# Fitting a nanobody to a helix-turn-helix regulator

A binder at this site had to solve two chemical problems at once: cover hydrophobic side chains on the target's helices, and satisfy the charges and exposed backbone around them. Burying a polar group without a partner can cancel the benefit of good packing.

The target came from an Actinoalloteichus helix-turn-helix transcriptional regulator: MTVSDSESWTIAEALNRLIDDYKERTGQPKLSIRALTRQMRSDGVTISHGTLQNLVNGSHGNPGRELQNSLARFFGVSPVYFDAPPTSLEVEVMGRFADLSPERQEAVLQLINDLHAEEHPPGETGDYRPR

The starting nanobody was: QVQLQESGGGLEQPGGSLRLSCATSGVTSDIYNLGWYRQAPGKQRELVATFIGRGNINYADFVEGRFTISRDNAKNTVYLQMNGLRPEDTAVYYCHALRLVEGFGLSINYWGQGTQVTVSS

The predicted pose of the binder on its target:
Amino acid sequence: MTVSDSESWTIAEALNRLIDDYKERTGQPKLSIRALTRQMRSDGVTISHGTLQNLVNGSHGNPGRELQNSLARFFGVSPVYFDAPPTSLEVEVMGRFADLSPERQEAVLQLINDLHAEEHPPGETGDYRPR
Amino acid sequence: QVQLQESGGGLEQPGGSLRLSCATSGVTSDIYNLGWYRQAPGKQRELVATFIGRGNINYADFVEGRFTISRDNAKNTVYLQMNGLRPEDTAVYYCHALRLVEGFGLSINYWGQGTQVTVSS
């Protein structure tokens, strides 16, 4: 493990976490890489079974930016997900969120959006911007 | 808010057919999965069939071509046509939607109240 282990992870580590989460949330615990590839292609991701297999097992080098963005979009994460693992706090927050009812999950998201909008109102800083 | 209402369950004989319906409301473009799960007494809830993403459909292996999922977007309804019913298909069938919260790695799962399907032995 290098000095940056707590701040980064490999593409394989990130992708395996996303695949595990995908299997759980879609009710497909036995989903094969071949079947996942078919689902990705049906959703518009340009990827071969061999490429996905090599990414998952760590034998593929550096996938291009377009492929990384397509993977992030398929799994519903920001592209920066591949740069660093979630912190322990983020994992705990996500777990608590998952335990809430759908109504409360929506309320939490709405609250986040409302607070963000209050802190970043449209046009407030756009009238004047000294350089 | 997403709401799901199942109907069409009932009692059937082996080899019979049923068509389950799920009326949906509040469904937005960020709904990633929409489909059917089932739960028999004493068993875990399991996937039957679902739309995934923009055009993929997945069926559980036990379906073996007997069930067909379809949707009518004008009526906001998803269907499960169940043919060749067997006693082991006896379960409560739940409509399920998954909303993917883009950029956050979060998802929200919505469940209907369930509709009972009973296939006499």

Every structure and outcome here came from computation, with no assay behind it. Numbering runs sequentially along each chain rather than following an antibody scheme. All mutations were in the binder, and each mutant was compared with its parent, the best design up to then.

## Glycine 53 to lysine, asparagine 58 to aspartate, leucine 100 to phenylalanine, glutamate 102 to aspartate

In CDR2, Gly53 grazed the target's Asp43 and Asn58 packed on its Gln28. In CDR3, Leu100 lay against the target's Arg25 and Gly76, the latter also brushed by Glu102.

The predicted complex was looser than the parent's. Lys53 formed a salt bridge with the target's Asp43 and Phe100 reached its Tyr22, but the binder's Arg54 lost its hydrogen bonds to Asp43 and Asp58 barely met Gln28. The new contacts perhaps displaced better ones.

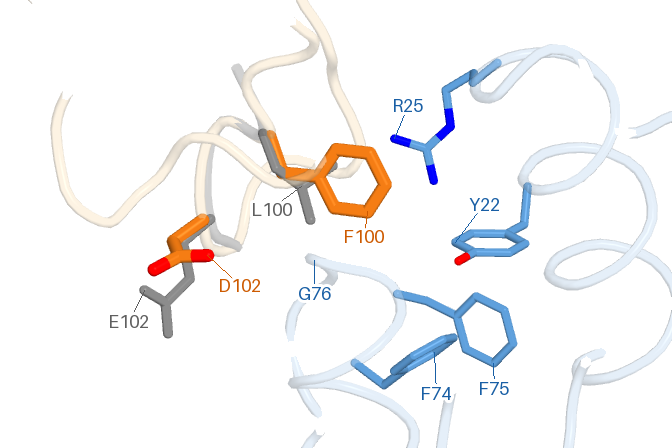
Leucine 100 to phenylalanine and glutamate 102 to aspartate near target Tyr22, Arg25 and Gly76, with old side chains gray, new ones orange and target residues blue. Throughout, dashed lines are the polar contacts of just the one model drawn; some don't hold up in repeat predictions, and the text doesn't count them.

## Arginine 54 to asparagine, asparagine 56 to glutamine, glutamate 102 to phenylalanine, serine 107 to arginine

Arg54 held the target's Asp43 by a salt bridge and hydrogen bonds, and Asn56 packed on its Gln39. Glu102 and Ser107 made only glancing contact.

The consequence was weaker predicted binding. Phe102 found the target's Leu109 and Ile112, but both CDR2 replacements nearly let go. Arg107 paired with the target's Asp21 while approaching its Arg25, whose like charge may have offset the gain.

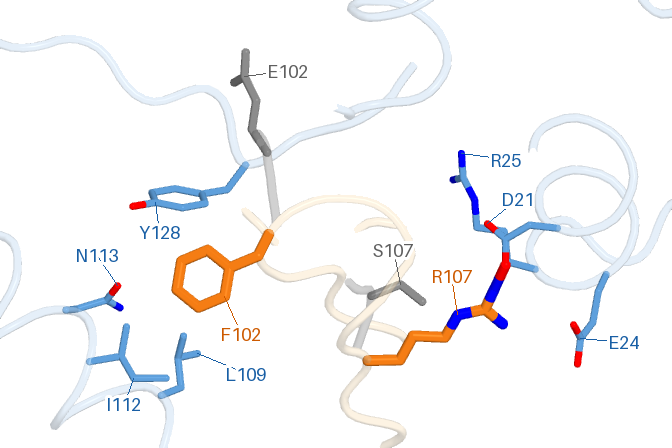
Serine 107 to arginine and glutamate 102 to phenylalanine, with target Asp21, Arg25, Leu109 and Ile112.

## Threonine 50 to leucine, arginine 54 to histidine, glycine 55 to asparagine, phenylalanine 104 to arginine

Thr50 had no steady partner, and Arg54 gripped the target's Asp43. Gly55 skimmed the target's Ser42, and Phe104 its Gly76 and Met94.

The binder ended up binding better in the model, and this mutant became the parent. Leu50 packed on the target's Thr26, His54 kept a backbone hydrogen bond to its Asp43, and Asn55 bonded to its Ser42 and Asp43. Arg104 lay along the target's Tyr81 and Met94 and paired with its Glu90. Any of these could have helped, but the salt bridge from position 54 was evidently dispensable.

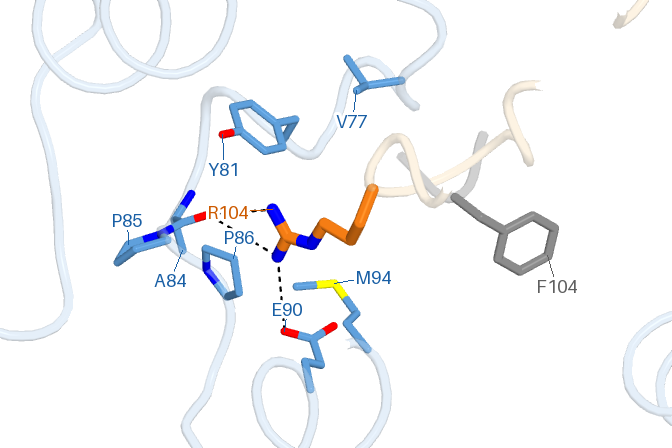
Phenylalanine 104 to arginine among target Tyr81, Ala84, Glu90 and Met94.

## Asparagine 33 to aspartate, glycine 53 to serine, leucine 106 to asparagine, isoleucine 108 to aspartate

Asn33, in CDR1, hydrogen-bonded to the target's Arg25 backbone, and Gly53 grazed its Asp43. Leu106 and Ile108 covered the target's helical patch around Met94 and Phe97.

This mutant was predicted to engage the target far less strongly than the parent, and could not be placed reliably. Polar groups shed water at a cost that a greasy surface cannot repay, making Asn106 and Asp108 plausible culprits.

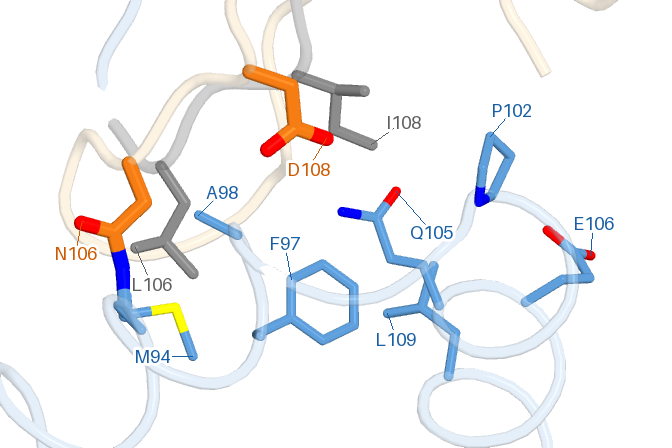
Isoleucine 108 to aspartate and leucine 106 to asparagine beside target Met94, Phe97, Pro102 and Gln105.

## Glutamate 102 to glycine, arginine 104 to phenylalanine

Glu102 hardly touched the target's Gly76, whereas Arg104 contacted its Tyr81, Ala84, Glu90 and Met94.

Predicted binding improved, and both mutations were kept. Gly102 made no lasting contact, Phe104 packed on the target's Met94, and the binder's Arg99 gained a salt bridge to the target's Glu106. Removing an unpaired charge or freeing the loop may have helped. The previous gain apparently did not require Arg104.

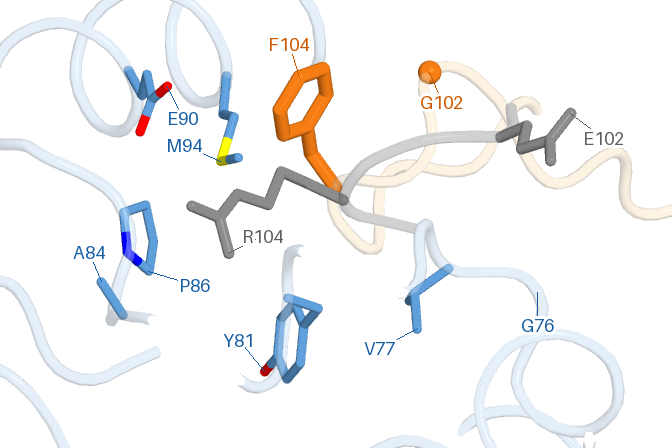
Arginine 104 to phenylalanine and glutamate 102 to glycine near target Gly76, Tyr81, Glu90 and Met94.

## Leucine 98 to tryptophan, tyrosine 110 to phenylalanine

Leu98 rested on the target's Arg25. Tyr110 packed on the target's Pro102 and Glu106, hydrogen-bonding to the latter.

The modelled complex was much looser than the parent's. Both new rings still packed, but Phe110 lacked the hydrogen-bonding hydroxyl, and the binder's Asn33, Ile52 and His54 lost contacts. Tryptophan's bulk may have nudged those loops aside.

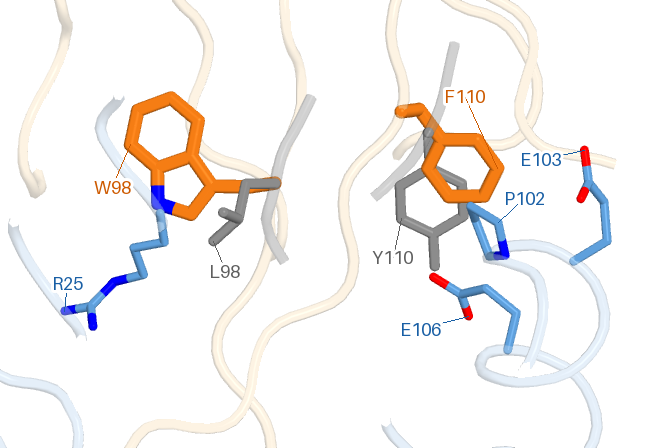
Tyrosine 110 to phenylalanine and leucine 98 to tryptophan, with target Arg25, Pro102 and Glu106.

## Leucine 50 to serine, glycine 53 to lysine

Leu50 covered the target's Thr26, while Gly53 barely reached its Asp43.

The result was sharply weakened predicted binding, and Ser50 lost contact. Lys53 again paired with the target's Asp43, and again binder position 54 lost its hydrogen bonding there, suggesting competition for one partner.

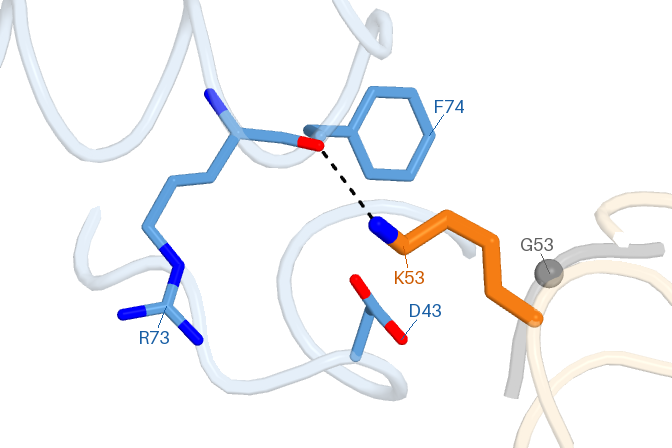
Glycine 53 to lysine beside target Asp43, Arg73 and Phe74.

## Tyrosine 32 to asparagine, histidine 54 to arginine, asparagine 58 to tyrosine, glycine 103 to tryptophan

Tyr32 packed on the target's Tyr22 and Phe74, and Asn58 bonded to its Thr26 and Gly27 backbone. His54 and Gly103 made backbone hydrogen bonds to the target's Asp43 and Ser78, respectively.

The binder ended up binding far worse in the prediction. Arg54 still held the target's Asp43, but Tyr58 kept only the bond to Gly27, and Trp103 left Ser78 for Ile112. Asn32 scarcely touched anything, so lost aromatic packing probably contributed.

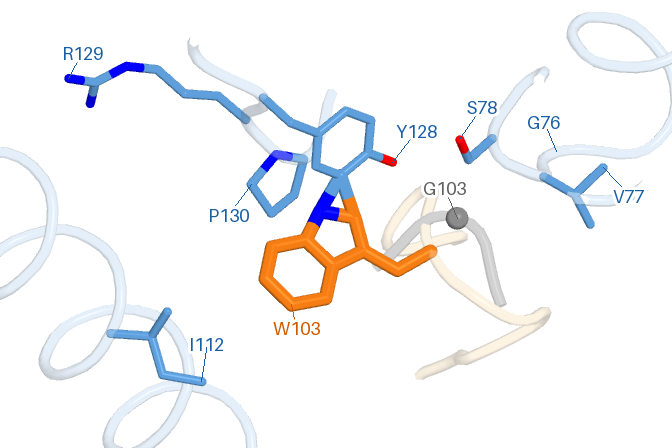
Glycine 103 to tryptophan, with target Ser78 and Ile112.

## Asparagine 56 to glycine, asparagine 58 to glutamine, leucine 98 to isoleucine

Asn56 hydrogen-bonded to the target's Gln39 and Asp43, and Asn58 to its Thr26 and Gly27. Leu98 leaned on its Arg25.

Modelled engagement was far weaker than the parent's. Ile98 still packed, but Gly56 retained only a backbone bond to the target's Asp43, and Gln58 moved to its Gln39. Asparagine's short amide seemed to suit both CDR2 positions.

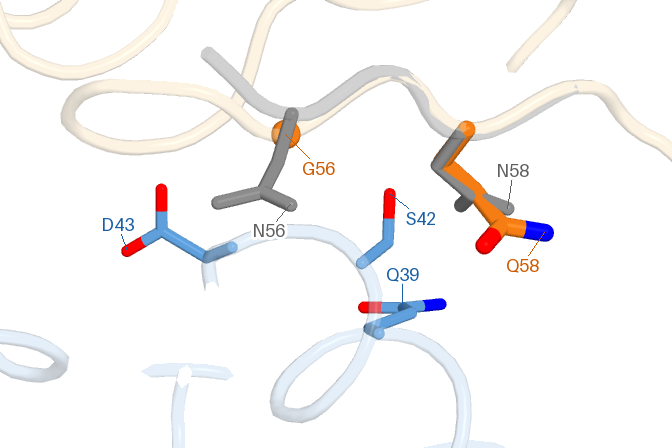
Asparagine 58 to glutamine and asparagine 56 to glycine near target Gln39, Ser42 and Asp43, with the parent laid onto the new pose.

## Tyrosine 32 to asparagine, leucine 50 to threonine, asparagine 55 to glycine

Tyr32 lay on the target's Tyr22 and Phe74, Leu50 on its Thr26, and Asn55 bonded to its Ser42 and Asp43.

Predicted binding worsened greatly. The binder shifted, with Asn32 barely in contact and Thr50 and Gly55 detached. The three larger side chains had probably helped fix its orientation.

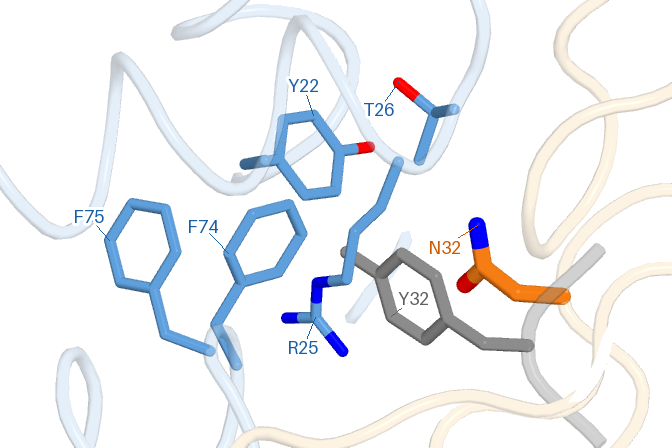
Tyrosine 32 to asparagine near target Tyr22, Thr26 and Phe74.

## Asparagine 33 to leucine, leucine 50 to threonine, leucine 98 to phenylalanine, asparagine 109 to glutamine

Asn33 and Leu98 met the target's Arg25, Leu50 met its Thr26, and Asn109 brushed its Pro102.

The complex was predicted to be far less tight than the parent's, and no trustworthy arrangement emerged. Crowding near the target's Arg25 and lost packing on its Thr26 were possible causes, though no contacts could confirm them.

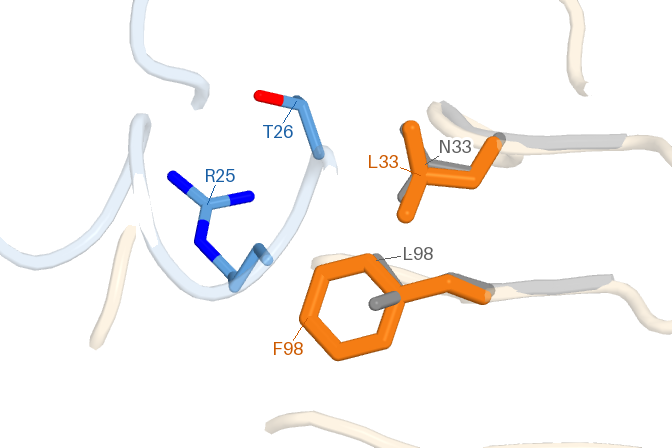
Asparagine 33 to leucine and leucine 98 to phenylalanine by target Arg25 and Thr26, laid onto the parent's pose.

## Tyrosine 32 to asparagine, asparagine 33 to leucine, leucine 50 to threonine, histidine 54 to arginine

Tyr32, Asn33 and Leu50 surrounded the target's Tyr22, Arg25 and Thr26, while His54 held its Asp43.

The consequence was much weaker computed binding, with the binder's position uncertain. Each mutation had already appeared in a poorer mutant, so none could be singled out.

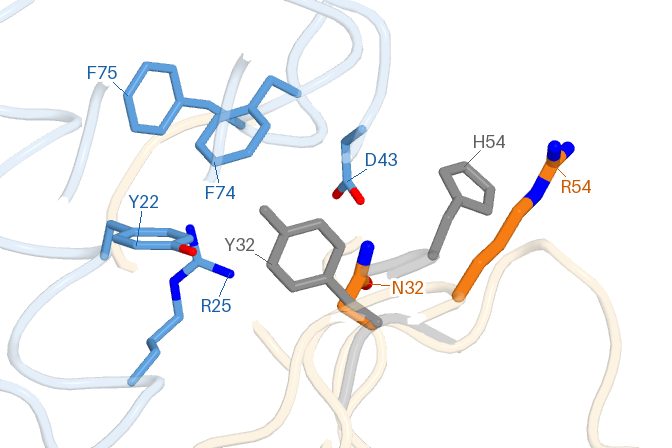
Tyrosine 32 to asparagine and histidine 54 to arginine near target Tyr22, Asp43 and Phe74, laid onto the parent's pose.

## Asparagine 33 to valine, asparagine 56 to tryptophan, isoleucine 108 to methionine, tyrosine 110 to lysine

Asn33 bonded to the target's Arg25, and Asn56 to its Gln39 and Asp43. Ile108 and Tyr110 packed around its Pro102.

The binder was predicted to bind far worse and found no dependable placement. Tryptophan was perhaps too bulky for asparagine's polar niche, while flexible methionine and lysine may have packed poorly.

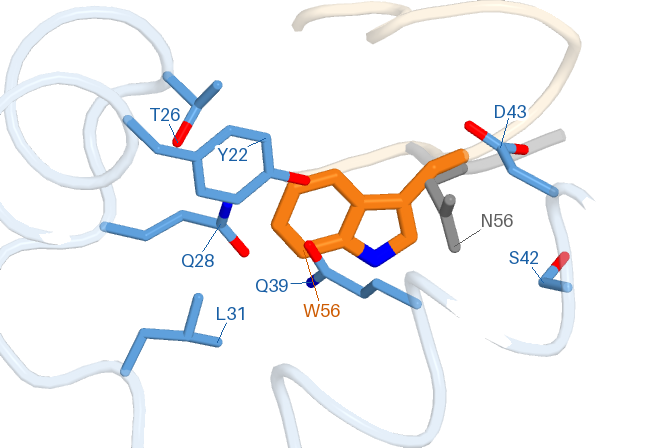
Asparagine 56 to tryptophan near target Gln39, Ser42 and Asp43, laid onto the parent's pose.

## Asparagine 33 to threonine, glycine 103 to isoleucine, leucine 106 to isoleucine

Asn33 bonded to the target's Arg25 backbone, and Gly103 to its Ser78 backbone. Leu106 packed on its Met94 and Phe97.

This mutant engaged the target more strongly in the model and became the parent. Ile103 kept the backbone bond and added packing on the target's Ser78, Val80 and Tyr81, the likeliest source of the gain. Ile106 preserved leucine's contacts. Thr33 only grazed the target's Thr26, so Asn33's hydrogen bond was not essential.

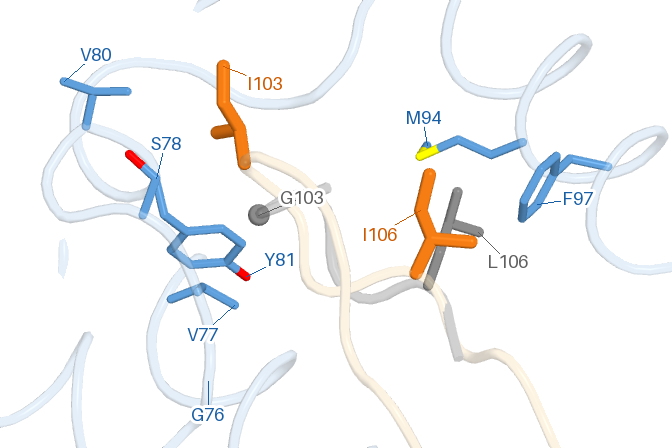
Glycine 103 to isoleucine and leucine 106 to isoleucine, with target Ser78, Val80, Tyr81, Met94 and Phe97.

## Asparagine 56 to serine, glycine 105 to leucine, serine 107 to histidine

Asn56 bridged the target's Gln39 and Asp43. Gly105's backbone and Ser107 both hydrogen-bonded to the target's Arg25.

Predicted binding worsened markedly. Ser56 barely reached the target's Gln39, Leu105 packed on its Leu18, Asp21 and Val77, and His107 bonded to its Asp21. Both bonds to Arg25 vanished, suggesting that small residues fitted better there.

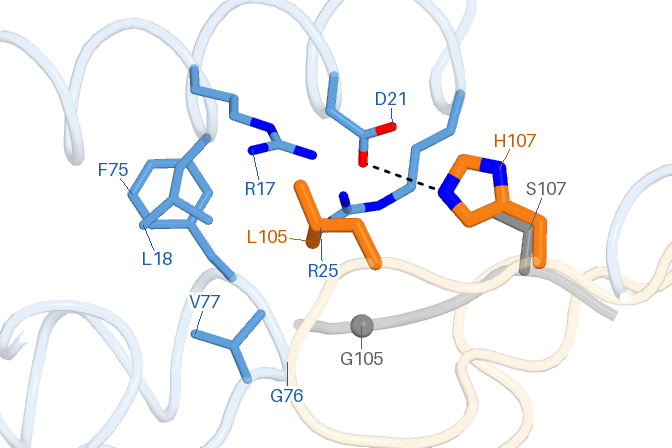
Glycine 105 to leucine and serine 107 to histidine near target Leu18, Asp21, Arg25 and Val77.

## Asparagine 55 to glycine, isoleucine 103 to glycine, asparagine 109 to glutamine

Asn55 bonded to the target's Ser42 and Asp43, Ile103 packed on its Ser78, Val80 and Tyr81, and Asn109 made little contact.

The predicted complex was less tight than the parent's. Gln109 remained peripheral. Each glycine kept a backbone bond, but the Ser42 contact and isoleucine's packing disappeared, as did the bond from the binder's Asn56 to Asp43. The side chains at 55 and 103 probably mattered, though their shares could not be separated.

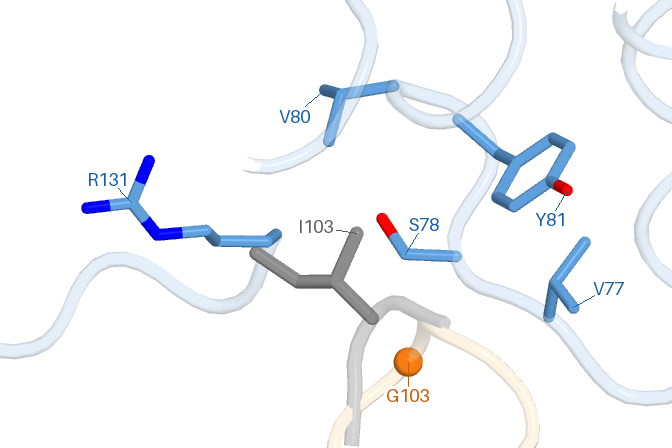
Isoleucine 103 to glycine beside target Ser78, Val80 and Tyr81.

## What this target wanted

The best design carried Thr33, Leu50, His54, Asn55, Gly102, Ile103 and Ile106. It was predicted to bind far better than the start, with a confidently modelled interface.

Its sequence was: QVQLQESGGGLEQPGGSLRLSCATSGVTSDIYTLGWYRQAPGKQRELVALFIGHNNINYADFVEGRFTISRDNAKNTVYLQMNGLRPEDTAVYYCHALRLVGIFGISINYWGQGTQVTVSS

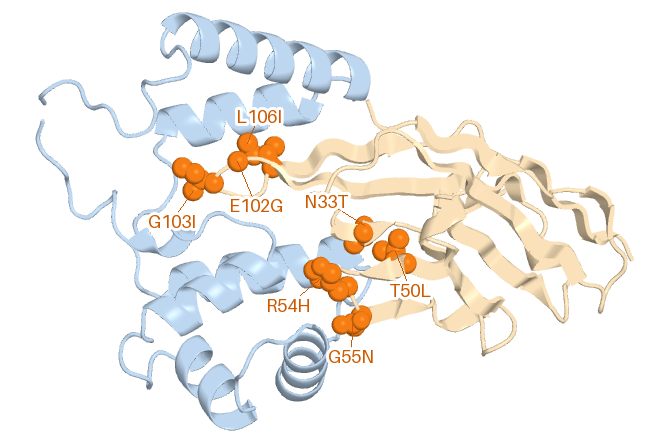
The final complex, with the target pale blue, the binder pale orange and side chains differing from the start as orange spheres.

The predictions favored hydrophobic CDR3 side chains at 103, 104, 106 and 108, covering the target's Val80, Tyr81, Met94 and Phe97. They also favored the binder's Tyr32 against the target's Tyr22 and Phe74, Leu50 on its Thr26, and Leu98 and Leu100 on its Arg25.

For polar contacts, they favored asparagines at binder positions 55, 56 and 58, hydrogen-bonding largely to target backbone. Small Gly105 and Ser107 suited the target's Arg25, and Arg99 and Tyr110 partnered its Glu106.

Since mutations always came in groups, the warnings remained inferences. The predictions argued against polar residues at binder positions 106 and 108, smaller ones at 32 and 50, aromatic bulk at 98, and lysine at 53. Above all, they disfavored gaining a salt bridge or extra packing at the expense of established hydrogen bonds.